Changing a nanobody against tetratricopeptide repeat protein 38

The starting design is a nanobody of 125 residues that cannot be placed on its target with any confidence. That target is tetratricopeptide repeat protein 38 from Clupeocephala, possibly just one domain of it. All structures and binding effects here come from computation, not from experiment.

Target sequence: MIASSFRDCQAWKDEALPLSTSSNEASKLYDAILTQYVKWRNDETLGGIEGCISAIQTADPNFVMGHVISTGLELVATTSSPRLDERLASAVRRTVELASSQDISPREKLHVRAVELFSHGNCWFIFHALC

Starting binder: QVQLQESGGGLVQPGGSLRLSCAASGLVSSIPQAGWFRQAPGKEREFVAMIAIGGGITDYADSVKGRFTISRDNGKNTVYLQMDSLKPEDTAVYYCAAQSLVKLLSGRIKLKPSWGQGTQVTVSS

A model of the two together, with the target as the first chain:
């Protein structure tokens, strides 16, 4: 795996993809999760993708995209209906509620909508197309 | 569980072409992404190309852009890698991969891609 410098809040903003968090650690962890998922390789120095998912919630528990990526990956990993998994359904609701209580970017709103639609079985292609 | 089998590798001269195939069996309907990786002797396995299940999203390593094309046939559960303008530095074992995420009993998500056995591509005069 090719290790890369992970993007902090300013780096994301410089690419015109601002993340709605003031936590540089959360922004870097979000980048690390995406890197591992896209490259199909866990980064064991970071505790794998699951370690980064846990750490991002500690770094900023109100970070909407942290909830989007965590819930979205769980939806992708689940082979059964999300309606039969109350914990997963609750995670989706939490993500939507958190997004409604914050002033997040239009791009972030679209990701939240994609997670919601995916959870209702509409199309997991929608999740991948918006990521 | 998904099982992957590559084919189409071989020896080719520089500038030549090869088409790799990856046949998937098992729980193939749950594969969100498929792709190709390669590993040259003494080097780490590196990303080559990926395709999302719908076929509309692809991505390539910079070193192969414009020369390699990934595609899929969902009806045959097969992913292809068309390799044109081959160079000696493309010599490697090519692995087909399927993105696989597993949910642990704790509810945590772990990345566990499925890998094929590999097919050798050798570009040499």

Residues are numbered sequentially along each chain, not by an antibody scheme. Each variant is built on the baseline, the best design so far, and compared with it.

Variant 1. Problem: K110R swaps lysine for arginine in the binder's CDR3 loop, where no contacts can yet be assigned. Does it affect binding? Solution: It seems to: predicted binding improves greatly, and this becomes the baseline. R110 rests against target N42 and E50 and forms salt bridges with E44 and E50. Lysine is also positive, so the advantage probably lies in arginine's broad guanidinium group, which can engage both glutamates.

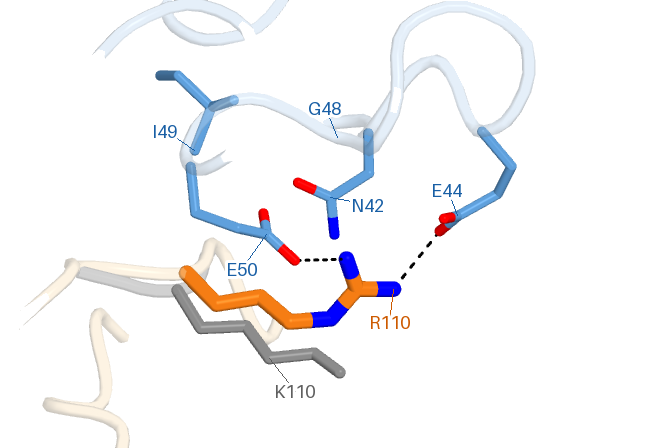
K110R, with the old side chain in gray, the new one in orange, and target residues including N42, E44 and E50 in blue. Dashes in these pictures mark polar contacts in a single prediction; a bond that most other predictions lack is treated as absent in the text.

Variant 2. Problem: L111W enlarges a CDR3 leucine that touches target Q36, Y37, R41, N42 and I49 and makes a backbone hydrogen bond to N42. Is this a tighter or a looser binder than the baseline? Solution: Looser, by prediction, so leucine stays. Tryptophan keeps the hydrogen bond but trades packing on target Q36, R41 and N42 for L73, V76 and A77. Binder L101, K103 and R108 lose contacts, suggesting that the large ring unsettles the loop.

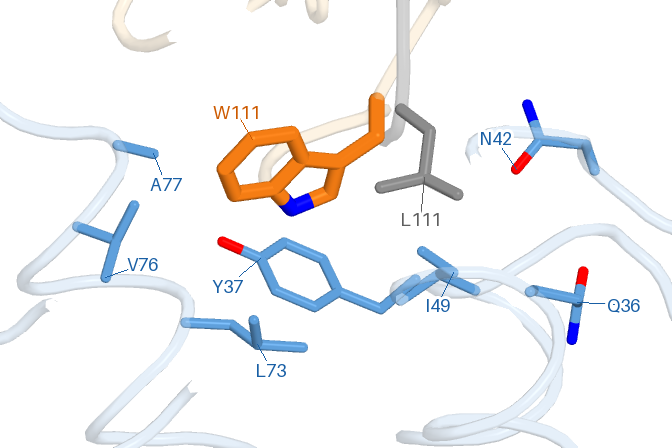
L111W among target Y37, N42, I49, L73, V76 and A77.

Variant 3. Problem: P32K replaces a CDR1 proline that has no lasting contact with the target. Is binding lost? Solution: No, a gain is predicted, and the change joins K110R in the baseline. K32 lies against target V76 and A77 and hydrogen-bonds to the A77 backbone. Binder A52 also meets target W124, while binder L111 stops packing against target N42. Lysine's reach may help, as may freeing the loop from proline.

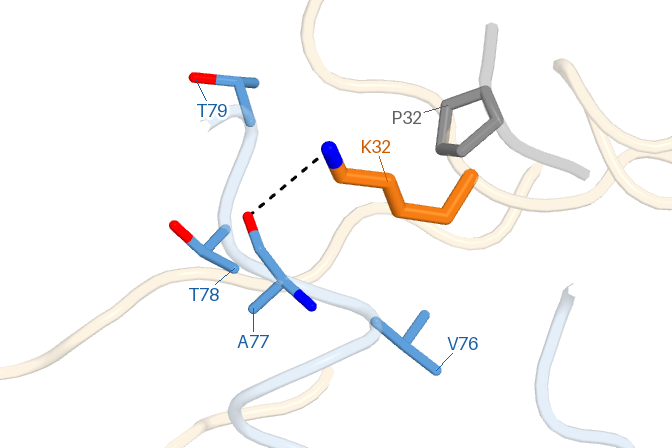
P32K beside target V76, A77, T78 and T79.

Variant 4. Problem: L111I moves the branch point of the CDR3 leucine, which now touches target Q36, Y37 and I49. Does that affect binding? Solution: It appears to: computed binding weakens sharply, and the change is dropped. Isoleucine holds on to target I49 and the backbone bond to N42, but loses Q36 and Y37, and contacts shift elsewhere. The two side chains are equal in size, so shape probably matters here.

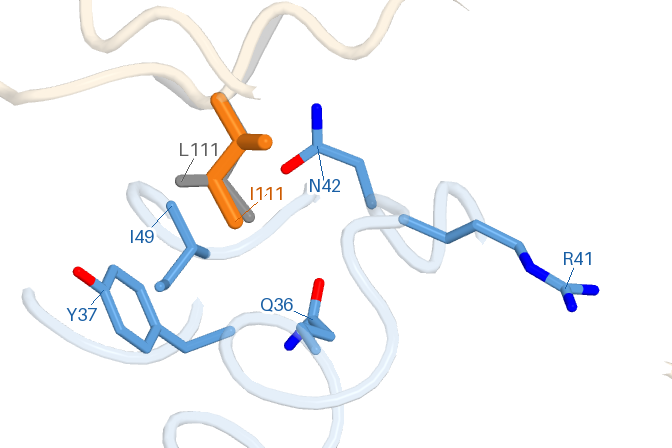
L111I with target Q36, Y37, N42 and I49.

Variant 5. Problem: R110I puts a hydrophobic residue in place of the CDR3 arginine that pairs with target E44 and E50. Is the variant tighter or looser? Solution: It is predicted to be looser, so arginine stays. Isoleucine touches target E50, but both salt bridges disappear and the binder shifts position. New backbone hydrogen bonds, from binder G107 to target R87 and binder I109 to target E74, apparently fail to compensate.

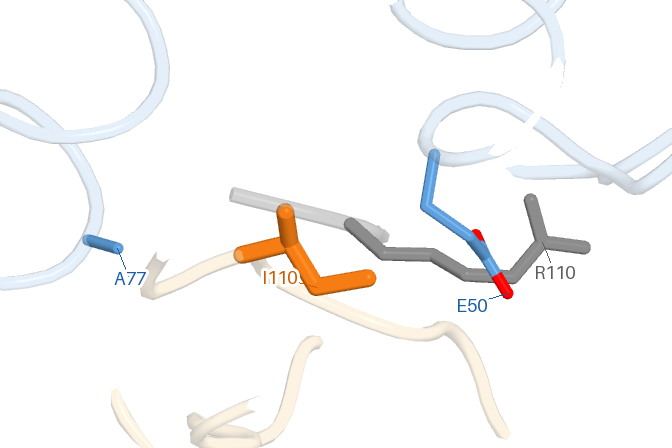
R110I near target E50 and A77, with the old binder laid onto the new pose.

Variant 6. Problem: L101I alters a CDR3 leucine resting on target V76 and A77. Does it cost any binding? Solution: No, predicted binding is preserved, and the baseline stands. Isoleucine keeps both contacts and adds target Y37, while binder A52 and L104 lose their packing on target W124 and E50, respectively. This hydrophobic patch seems to accept either shape.

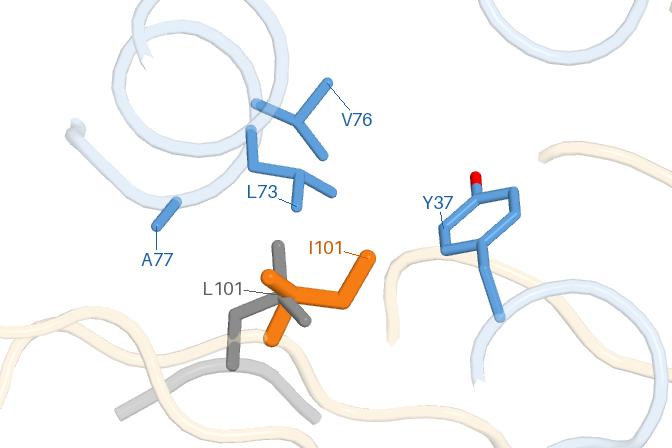
L101I next to target Y37, L73, V76 and A77.

Variant 7. Problem: G35Y puts an aromatic ring on a CDR1 glycine that just grazes target W40. Does binding respond? Solution: It seems to: predicted binding falls steeply, and glycine is kept. The binder no longer has a reliable placement, so there are no new contacts to read. Tyrosine may take up space that target W40 needs.

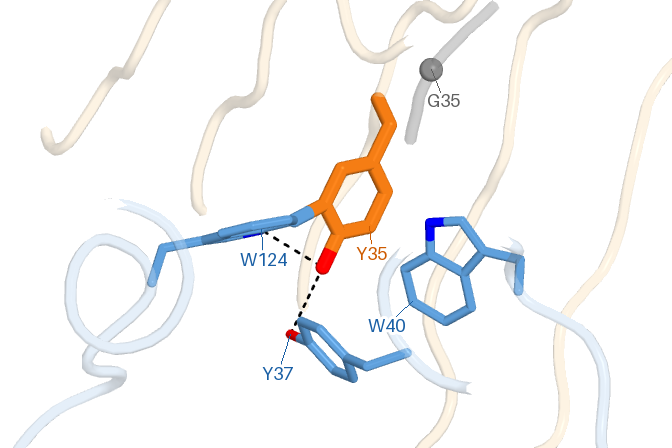
G35Y with target Y37, W40 and W124.

Variant 8. Problem: G35S gives that same glycine, at the edge of target W40, a small polar side chain. Relative to the baseline, is binding tighter or looser? Solution: Far looser in the prediction, and glycine again remains. This variant cannot be placed reliably either. Since serine fares as badly as tyrosine, the position may need empty space or a backbone shape that glycine adopts most easily.

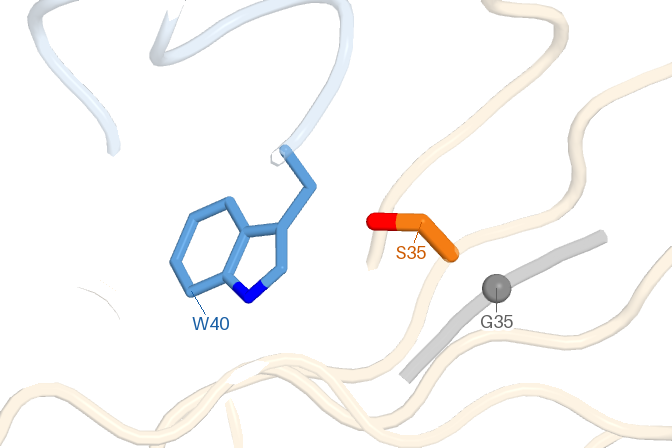
G35S beside target W40.

Variant 9. Problem: A97L enlarges a CDR3 alanine that sits against target W40. Is binding lost? Solution: Yes, computed binding declines greatly, so alanine stays. Leucine still touches target W40, but the binder's framework residue F37 loses both target K39 and W40, and binder A52 loses target W124. The extra bulk probably holds the target away from the framework.

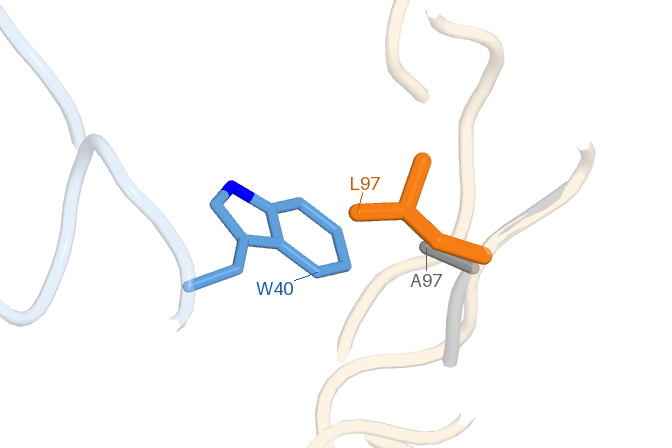
A97L beside target W40.

Variant 10. Problem: Q33E puts a negative charge in place of a CDR1 glutamine that hydrogen-bonds to target Y37 and touches W40 and W124. Does it affect binding? Solution: It doesn't appear to: predicted affinity is about level, and the baseline is unchanged. Glutamate keeps the hydrogen bond and lies against target Y37 and W40. Its similar shape may let it do much the same job.

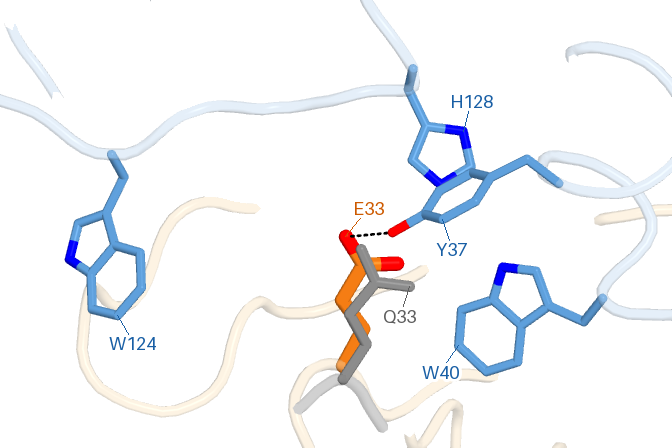
Q33E among target Y37, W40, W124 and H128.

Variant 11. Problem: L111D substitutes aspartate for the CDR3 leucine lying against target Q36, Y37 and I49. Is the result tighter or looser? Solution: Much looser, as computed, and it is discarded. No dependable binding position emerges. A short, charged side chain probably suits target Y37 and I49 poorly. Together with tryptophan and isoleucine, this suggests a site that needs both leucine's hydrophobicity and its shape.

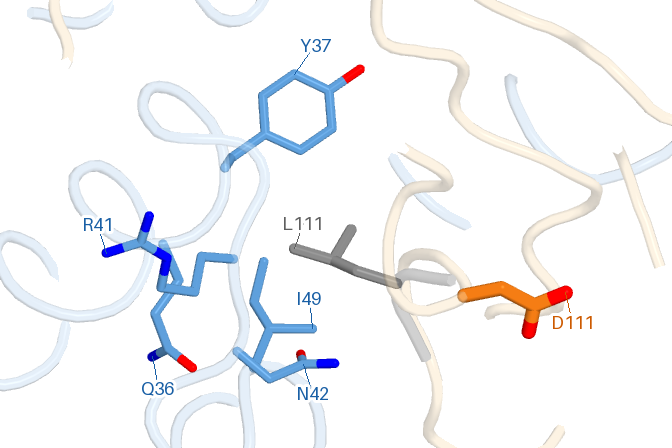
L111D laid onto the earlier design's pose, with target Q36, Y37, N42 and I49.

Variant 12. Problem: R110S puts a small, neutral residue where the CDR3 arginine bridges target E44 and E50. Does binding suffer? Solution: Yes, it is predicted to decline, and arginine is retained. Serine only brushes target E50. Binder W115 gains contacts with target W40 and R41, while binder K32 and I57 lose packing. As with isoleucine, the missing salt bridges are the likely cause.

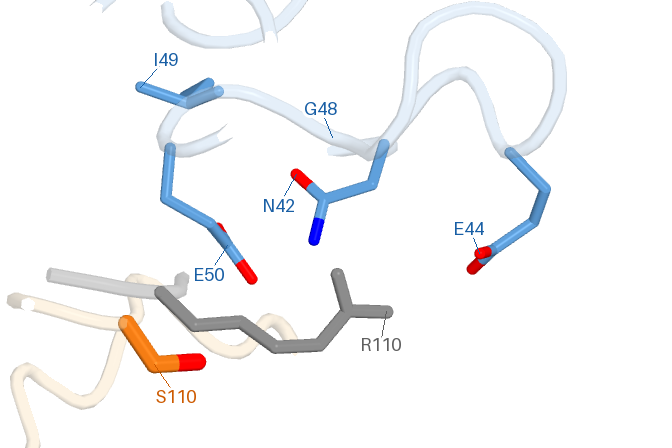
R110S with target N42, E44 and E50.

Variant 13. Problem: P113F exchanges a CDR3 proline touching target W40 for phenylalanine. Does this alter binding? Solution: It seems to: predicted binding improves, and the baseline becomes P32K/K110R/P113F. The ring spans target W40, R41, N42 and I49. Binder Q99 gains target Y37, and binder W115 hydrogen-bonds to the backbone of target W40. This fuller fit probably outweighs the packing lost by binder K32, Q33 and I57.

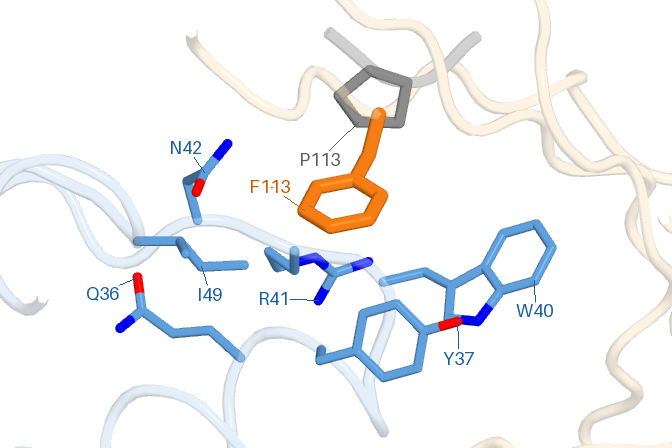
P113F among target W40, R41, N42 and I49.

Variant 14. Problem: Q33R brings a positive charge to CDR1, where glutamine now only skims target Y37, W40 and H128. Is this variant tighter or looser? Solution: Neither; computed affinity roughly matches the baseline, which stays. Arginine hydrogen-bonds to target Y37 and H128 and leans on H128. With either charge tolerated, polar contacts here may do little more than replace bonds to water.

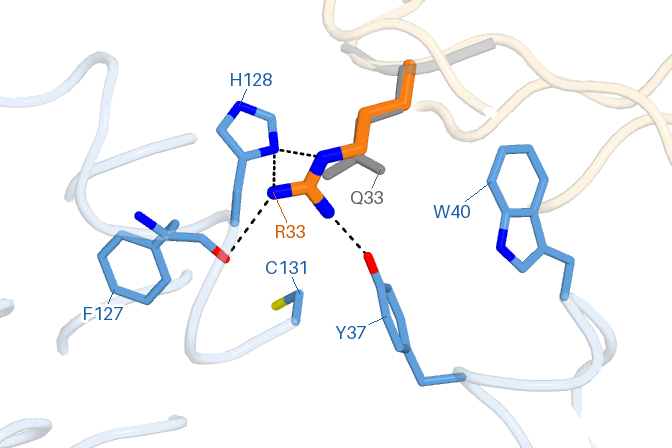
Q33R near target Y37, W40 and H128.

Variant 15. Problem: A52M lengthens a CDR2 alanine that currently makes no consistent target contact. Is binding lost? Solution: No, it holds about steady in the prediction, and the change is not carried forward. Methionine reaches target W124 and F125. Aromatic residues are usually good partners for it, so the contacts do not explain the lack of benefit.

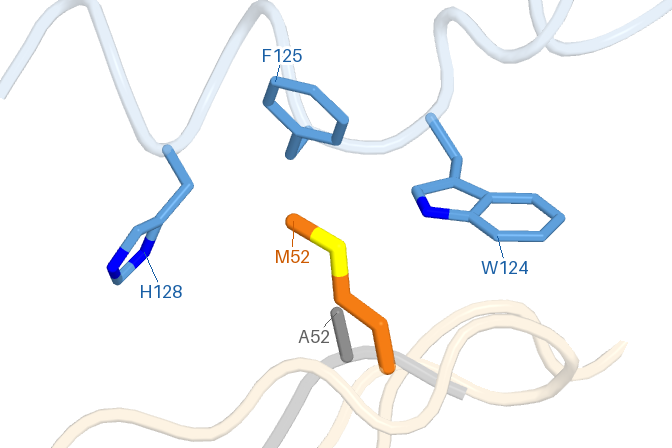
A52M with target W124, F125 and H128.

Variant 16. Problem: A34V adds bulk to a CDR1 alanine in faint contact with target W40. Does it make a difference to binding? Solution: Apparently not: the prediction is about the same, and alanine stays. Valine's contact with target W40 is just as faint, so its extra carbons probably add little to the interface.

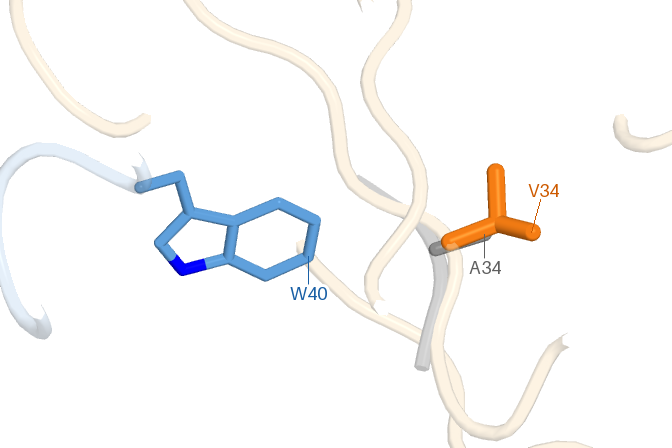
A34V near target W40.

Variant 17. Problem: I109L reshapes a CDR3 isoleucine that rests on target E74 and A77. Does the variant bind more tightly or more loosely? Solution: Neither; modelled affinity is close to the baseline's, and isoleucine remains. Leucine keeps both contacts and adds target L73. Like binder position 101, this site seems comfortable with either isomer.

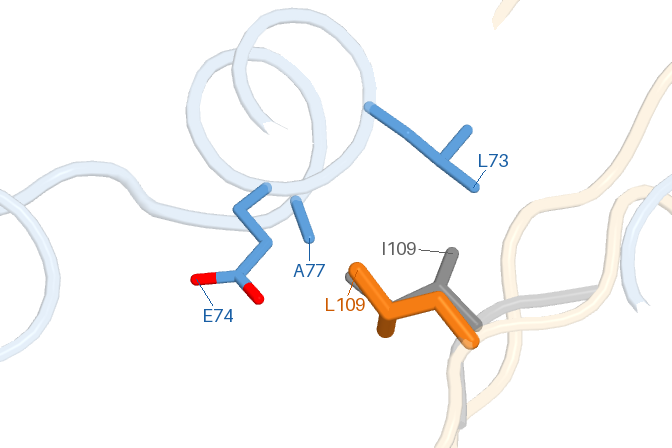
I109L alongside target L73, E74 and A77.

Variant 18. Problem: Q99M replaces a CDR3 glutamine touching target Y37 and W40 with a nonpolar side chain. Is any binding lost? Solution: No, predicted binding is maintained, and the baseline stands. Methionine keeps those contacts and adds target W124, while binder Q33, M50 and I57 gain packing too. Why these additions bring no clear benefit is not evident from the contacts.

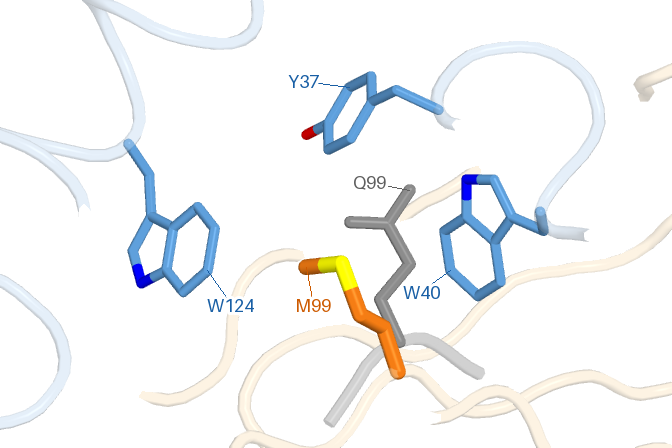
Q99M among target Y37, W40 and W124.

The best design overall is P32K/K110R/P113F. It is predicted to bind far better than the starting design, with moderate confidence in the modelled interface.

Final binder: QVQLQESGGGLVQPGGSLRLSCAASGLVSSIKQAGWFRQAPGKEREFVAMIAIGGGITDYADSVKGRFTISRDNGKNTVYLQMDSLKPEDTAVYYCAAQSLVKLLSGRIRLKFSWGQGTQVTVSS

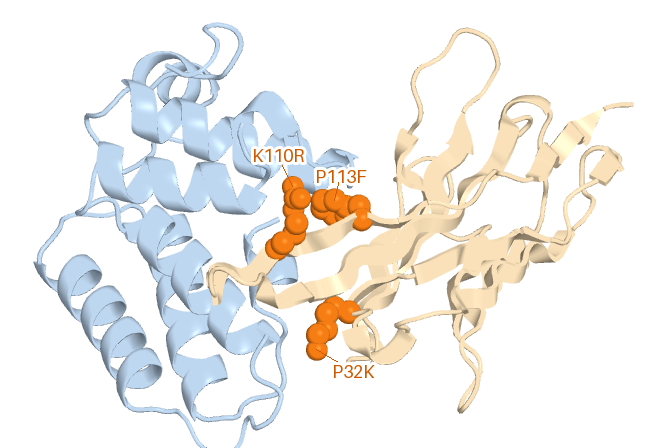
The whole final complex, with the target in pale blue, the binder in pale orange and the P32K/K110R/P113F side chains as orange spheres.

What does this target want from a binder? The predictions favor an interface carried mainly by CDR3 and built around target W40, which is surrounded by binder F37, M50, A97, Q99, F113 and W115. They prefer phenylalanine to proline at binder position 113, where the ring can extend to target R41, N42 and I49. Nearby, they favor arginine at 110 to pair with target E44 and E50, and leucine at 111 to fit against target Y37 while its backbone bonds to N42.

Binder positions 101 and 109 cover the patch around target A77 and accept either leucine or isoleucine. Lysine is favored over proline at 32, although its direct contacts are not a steady feature of the final interface. The changes tried at binder positions 33, 34, 52 and 99 leave predicted binding about level, even when they add contacts.

The predictions argue against giving binder G35 a side chain, enlarging A97 to leucine, or giving up the salt bridges of R110. At L111, they disfavor anything bulkier, charged or branched closer to the backbone among the residues tried. The favored binder leaves room for target W40 and packs closely around it.